A minibinder against uracil-DNA glycosylase

The binder covers a patch of uracil-DNA glycosylase from Enterobacteriaceae made of the enzyme's N-terminal stretch, neighbouring loops and one face of a helix. Much of this surface is hydrophobic, with exposed backbone available for hydrogen bonds.

Target: MPWIDPADGGVKARMLILLQSPARSDLMPRFVSLDNPCPSQQNLHRFLKQTRIKRKDIILWNTMPWLTLSGKKLSPTRNNIIKGVEILKSLMPLLKNLTVVVLAGSAASQTRSFFEREYPHLTLLTMPHPSPLSLCRSPSVTEAIKTTLHQAYLLINSQRSEANNSHTL

Starting binder, 81 residues: NKFISPGNAKLMILQIAMMRKEFEELKKKAKKSPESKRYIEEYRPIYEELKKADFDNLTPEEIQKLRRLSQLLEQLYENAQ

Backbone model:
Amino acid sequence: MPWIDPADGGVKARMLILLQSPARSDLMPRFVSLDNPCPSQQNLHRFLKQTRIKRKDIILWNTMPWLTLSGKKLSPTRNNIIKGVEILKSLMPLLKNLTVVVLAGSAASQTRSFFEREYPHLTLLTMPHPSPLSLCRSPSVTEAIKTTLHQAYLLINSQRSEANNSHTL
Amino acid sequence: NKFISPGNAKLMILQIAMMRKEFEELKKKAKKSPESKRYIEEYRPIYEELKKADFDNLTPEEIQKLRRLSQLLEQLYENAQ
Repeated sequence: MPWIDPADGGVKARMLILLQSPARSDLMPRFVSLDNPCPSQQNLHRFLKQTRIKRKDIILWNTMPWLTLSGKKLSPTRNNIIKGVEILKSLMPLLKNLTVVVLAGSAASQTRSFFEREYPHLTLLTMPHPSPLSLCRSPSVTEAIKTTLHQAYLLINSQRSEANNSHTL
Repeated sequence: NKFISPGNAKLMILQIAMMRKEFEELKKKAKKSPESKRYIEEYRPIYEELKKADFDNLTPEEIQKLRRLSQLLEQLYENAQ
């Protein structure tokens, strides 16, 4: 299971970006990282720069955070998503600064009811997965990702201003 | 990219616990081989040392041990094919 990237915001992150599953890593260290040579992560890193979202404000994770024995991605079955949600139940209480969750792709979107039920105070956004295959379907996929991430940028920076103002002593 | 931020220690403890669960599953499924035995024997002392680490102030050596732990899981995973 890849680790959360220590270069990102960690427990101070204001935004969780939930992807599908880890790719097999050929490089060290093995993290869920924008710096991975995977095209999906490279695309996501580029979109975050374009929308001015800083790494200190995010945490990247996966709906199904482990690999199969064959090194292939897990199928997004109900059972596999339920197992991934059990890990989210352990992770989410540590993310006390979180205000926005972005569900990237169909597998992540199947966790919507979990977030709505257990974390109704978080703003929940959905976008297409940033994979090359997803982007190649239409230019509208790229625009949907940019629009969603721009909304997320505005939300986390609005709340940052409120937190700074209320922290006078 | 250097230190894990204060408060990330709980996150790292959770992640190490999840890696242990994956390790136990891979031990059951990995082929019995001299390579798999070496990986299992190397994993345990690194894991026990990292459980005791100050995750708010990880040293460069401890970061390399975290990377090695992830490598060992991948190597066991390959041997489970």

Nothing here has been made or tested: the structures are computed and the binding effects predicted. Each step changes the binder and is compared with the parent, the best design so far.

1. Does Q71D gain or lose affinity relative to the parent? Neither, by prediction. Q71, in the binder's third helix, has no stable contact with the target, which may be why a shorter, acidic side chain makes little difference. The variant's placement is uncertain, and the parent stays.

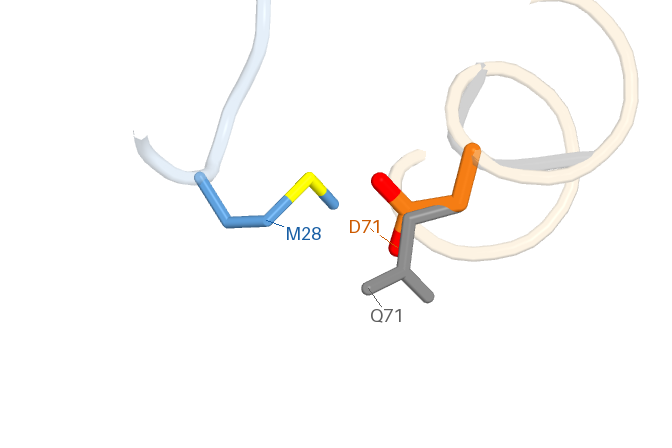
Q71D laid onto the parent's pose near target M28, with the old side chain gray, the new one orange and the target blue. In every panel, a dashed line is a polar contact in that particular model; only those that persist from model to model count as bonds in the text.

2. Can E22D with K29Y out-bind the parent? No, it is predicted to fall short. In the parent's first helix, E22 lies against target M1 and hydrogen-bonds to its backbone, while K29 rests on target L69. A shorter aspartate might not reach M1, but the variant has no reliable pose, and either change could be responsible.

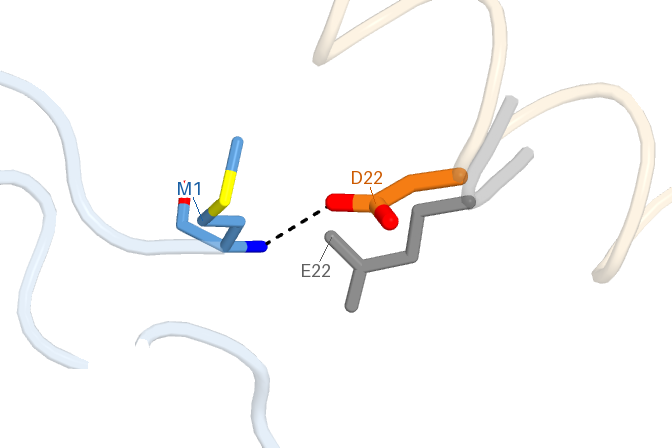
E22D beside target M1.

3. Consider Q15L: does it raise, lower or preserve binding? It lowers it, in the model. Q15, in the first helix, packs against target W3 and I4 and hydrogen-bonds to the I4 backbone. Leucine cannot make that bond and has a different shape. Either could matter, though the model cannot place the variant with confidence.

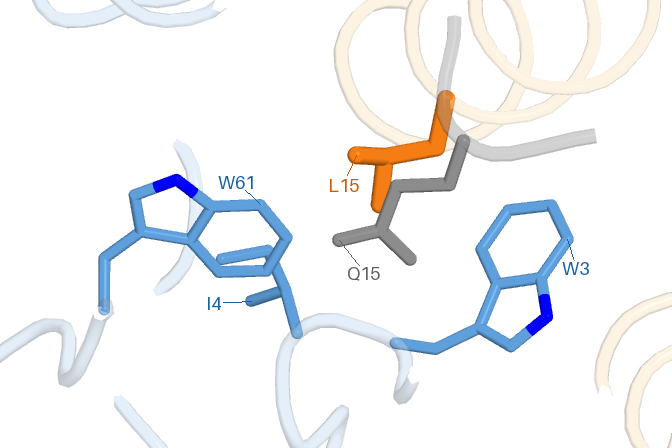
Q15L with target W3, I4 and W61.

4. Does Q71Y leave binding better or worse? Neither; predicted binding looks about equal, again with an uncertain pose. A small acid and a large aromatic have now both tied with glutamine, suggesting that this parent asks little of position 71. Q71 stays.

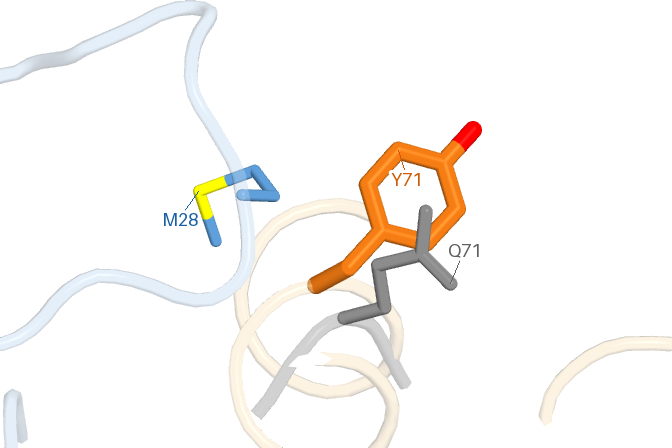
Q71Y near target M28.

5. Would L26V gain or lose affinity? The prediction shows neither. L26, in the first helix, only grazes target L69, and the smaller valine makes no lasting contact. The binder shifts: its L14 trades target L91 for W3, its M12 leaves W3, and its Q15 loses the backbone bond. These differences may roughly cancel, and L26 is kept.

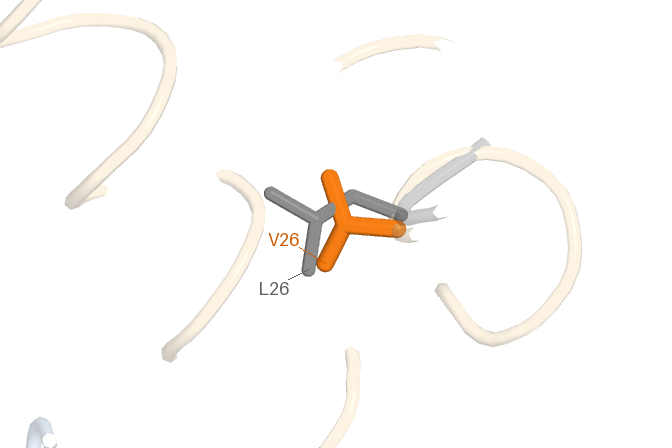
L26V, with the old binder laid onto the new pose and no target residue close enough to draw.

6. Can L66K with E74Q out-bind the parent? Yes, it is predicted to, and it becomes the parent. Both sit in the third helix. L66 packed on target W3, whereas K66 has no steady contact here; E74's salt bridge with target R30 gives way to a light touch from Q74. As the binder shifts, its L14 gains target W3, its M12 loses W3, and its Q15 lets go of target I4. These contacts do not explain the gain, and neither change can be credited alone.

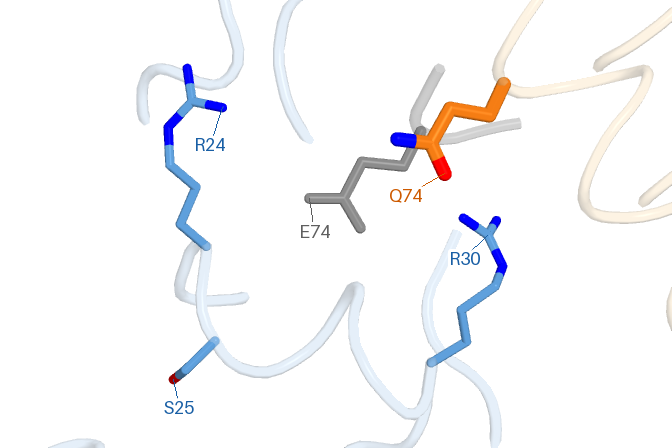
E74Q with target R24, S25 and R30.

7. What does E22Y do to binding? It lowers it sharply, the model says, leaving no dependable pose. This time the glutamate that hydrogen-bonds to the backbone of target M1 is changed alone. A bulky, neutral ring is probably a poor substitute for a flexible carboxylate beside the target's N-terminus.

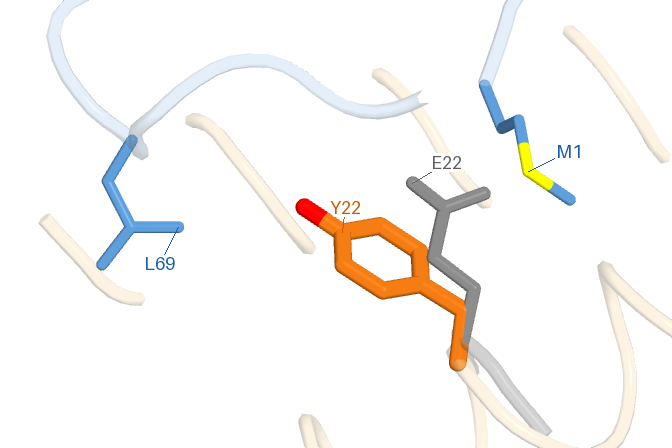
E22Y laid onto the parent's pose, with target M1 and L69.

8. Is binding better or worse with K29V? Better, by prediction, and V29 is carried forward. In this parent, K29 has no settled contact, while valine packs against target L69. A compact hydrophobic group plausibly suits that leucine better than a long, charged one.

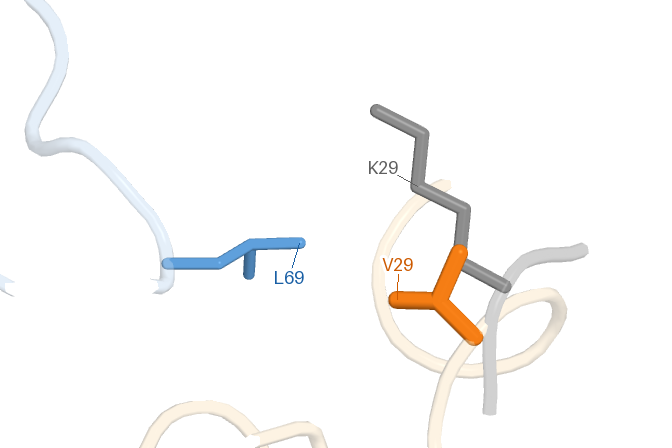
K29V beside target L69.

9. Does E22Q with Y77K gain or lose affinity? It loses a great deal of predicted affinity, and its pose is unreliable. Binder E22 packed and hydrogen-bonded at target M1. Y77, in the third helix, lay against target L67, T68 and L69 and bonded to the backbone of the last two. Removing the acid's charge or putting lysine against this leucine-rich loop could each hurt; the pair does not separate them.

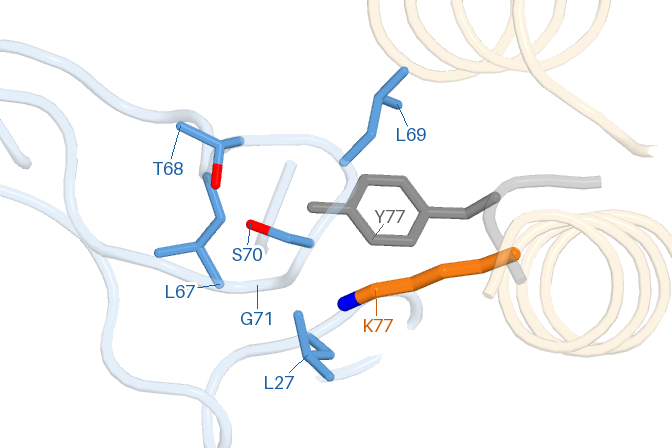
Y77K with target L27 and the loop from L67 to G71.

10. Can K10L out-bind the parent? No, it falls far short in the model, with no trustworthy pose. K10, in the first helix, packs on target L94, so leucine might seem a natural fit. The contacts do not explain the loss, though lysine may suit an edge position, its carbon chain against L94 and its charge in water.

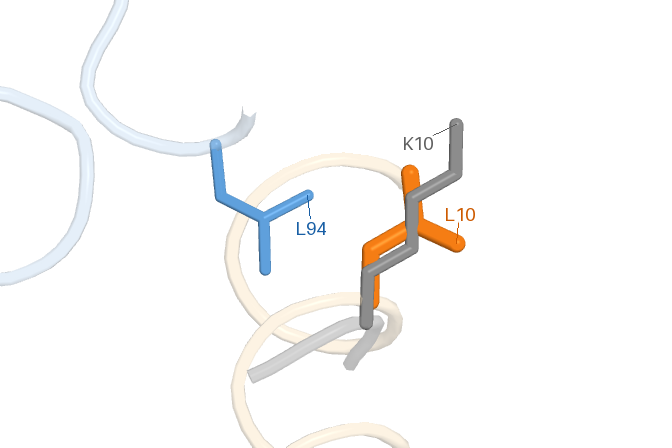
K10L beside target L94.

11. Take P6K with Y77M: is binding raised, lowered or preserved? It is raised, by prediction, and both changes join the parent. Position 6, early in the first helix, has no regular target contact before or after. M77 keeps the packing on target L67 but gives up tyrosine's other contacts, including the backbone bonds, so those appear dispensable. Replacing proline might help the helix, or flexible methionine might fit the loop better, but neither is tested alone.

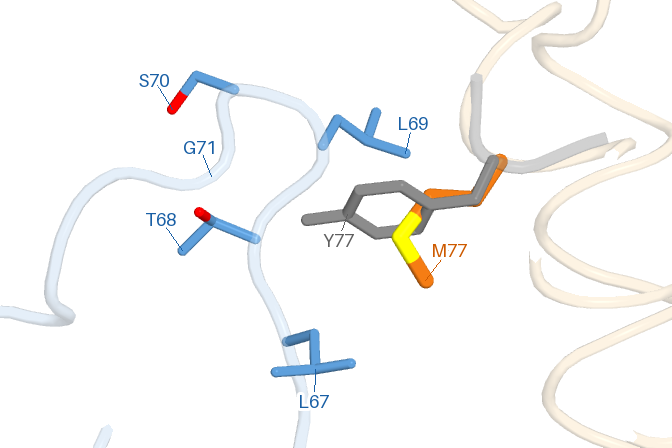
Y77M with the target loop from L67 to G71.

12. Do G7Y and L14I together leave binding better or worse? Far worse, the model predicts, and it finds no convincing pose. In the first helix, G7 just brushes target V11, while L14 nestles among target W3, S90, L91 and L94. Tyrosine may need room that glycine did not, or isoleucine's branching may spoil the fit at 14.

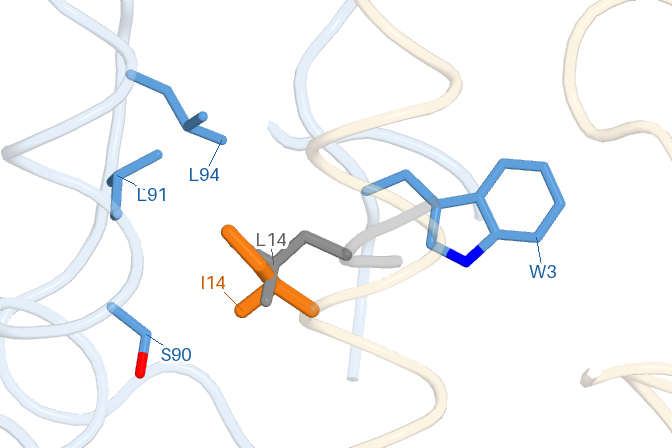
L14I among target W3, S90, L91 and L94.

13. Would K10I with S70G gain or lose affinity? It is predicted to lose heavily, with its placement in doubt. Binder K10 rested on target L94, and S70 only skimmed target R30. The result echoes K10L, hinting that branched hydrophobic residues do not suit position 10, although glycine could also loosen the third helix.

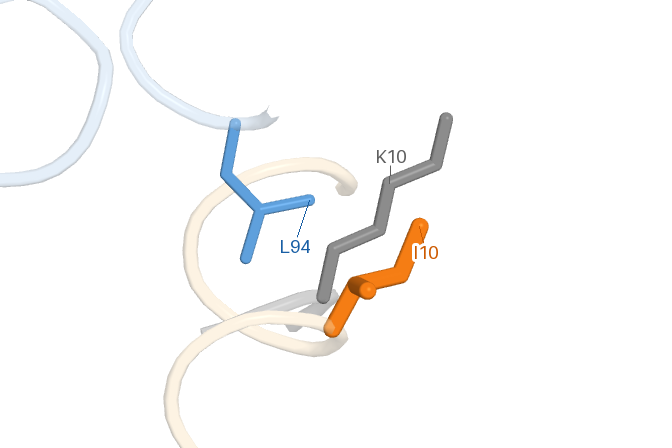
K10I beside target L94.

14. Can M19Q out-bind the parent? Yes, in the model it can, and it takes over as parent. M19, in the first helix, has no steady contact in this design, and glutamine only lightly touches target M1 and W3. The binder resettles: its M12 and I16 meet W3 as its L14 and M18 leave it, and its Q15 regains the bond to the target's I4 backbone. The gain may come from this reseating more than from glutamine's own contacts.

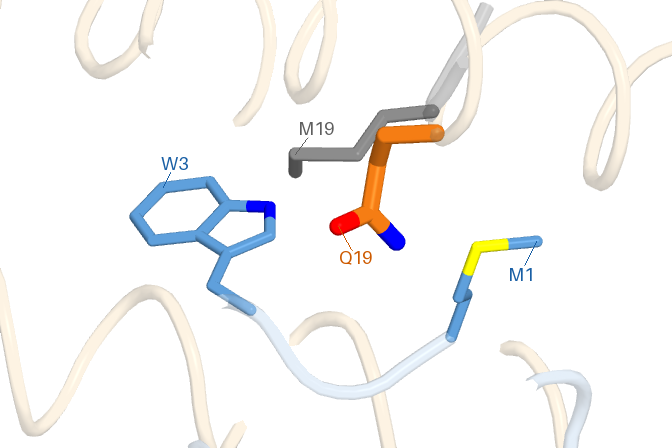
M19Q with target M1 and W3.

15. Does R67Y raise, lower or preserve binding? It lowers predicted binding greatly. R67, in the third helix, packs on target R30; tyrosine packs on target F31 instead, and the binder moves. Binder Q81 gains a bond to the target's L69 backbone, but binder I4, L50 and F55 lose their contacts with target K12, W3 and I4, respectively. The new aromatic contact seems to cost packing elsewhere, and R67 stays.

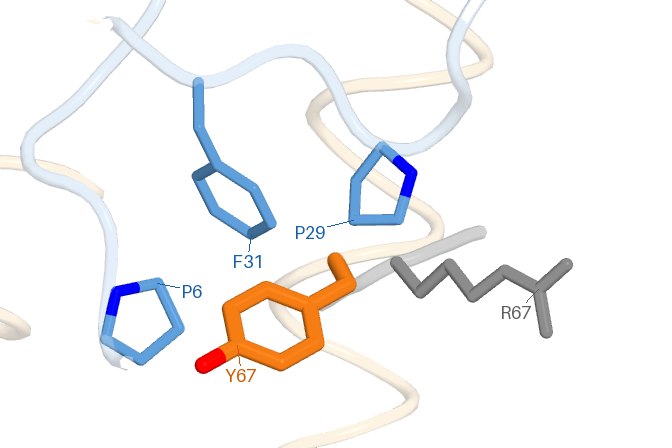
R67Y with target P6, P29 and F31, the old binder laid onto the new pose.

The best design is the one from step 14, carrying P6K, M19Q, K29V, L66K, E74Q and Y77M. It is predicted to bind far better than the start, with a confidently modelled interface.

Final binder: NKFISKGNAKLMILQIAMQRKEFEELKKVAKKSPESKRYIEEYRPIYEELKKADFDNLTPEEIQKKRRLSQLLQQLMENAQ

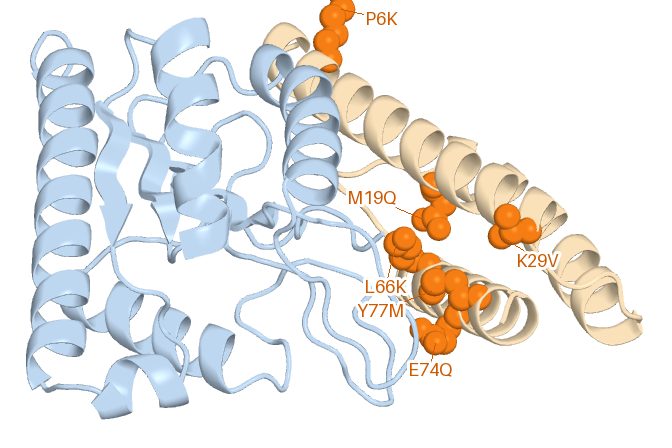
The final complex, with the target pale blue, the binder pale orange and the side chains that differ from the start as orange spheres.

So what does this target want? The predictions favor a largely hydrophobic grip: binder M12, I16, L50 and L58 around target W3, and binder L11 and L14 against target L94 and its neighbours. They also favor polar side chains that reach exposed backbone, with binder N8 bonding to target V11, Q15 to target I4, and E22 to target M1. In the final model, binder K66 also bonds to M1, R67 and I63 pack on target R30, Q71 and Q74 meet target M28, and M77 lies on target L67 and T68.

Along the first helix, the predictions favor lysine at 10, glutamine at 19 and valine at 29, although V29's contact with target L69 is not seen in the final model. They argue against replacing E22, against leucine at 15, against branched hydrophobic residues at 10 and against tyrosine at 67. A hydrophobic neighbour on the target is not reason enough to give up a polar side chain.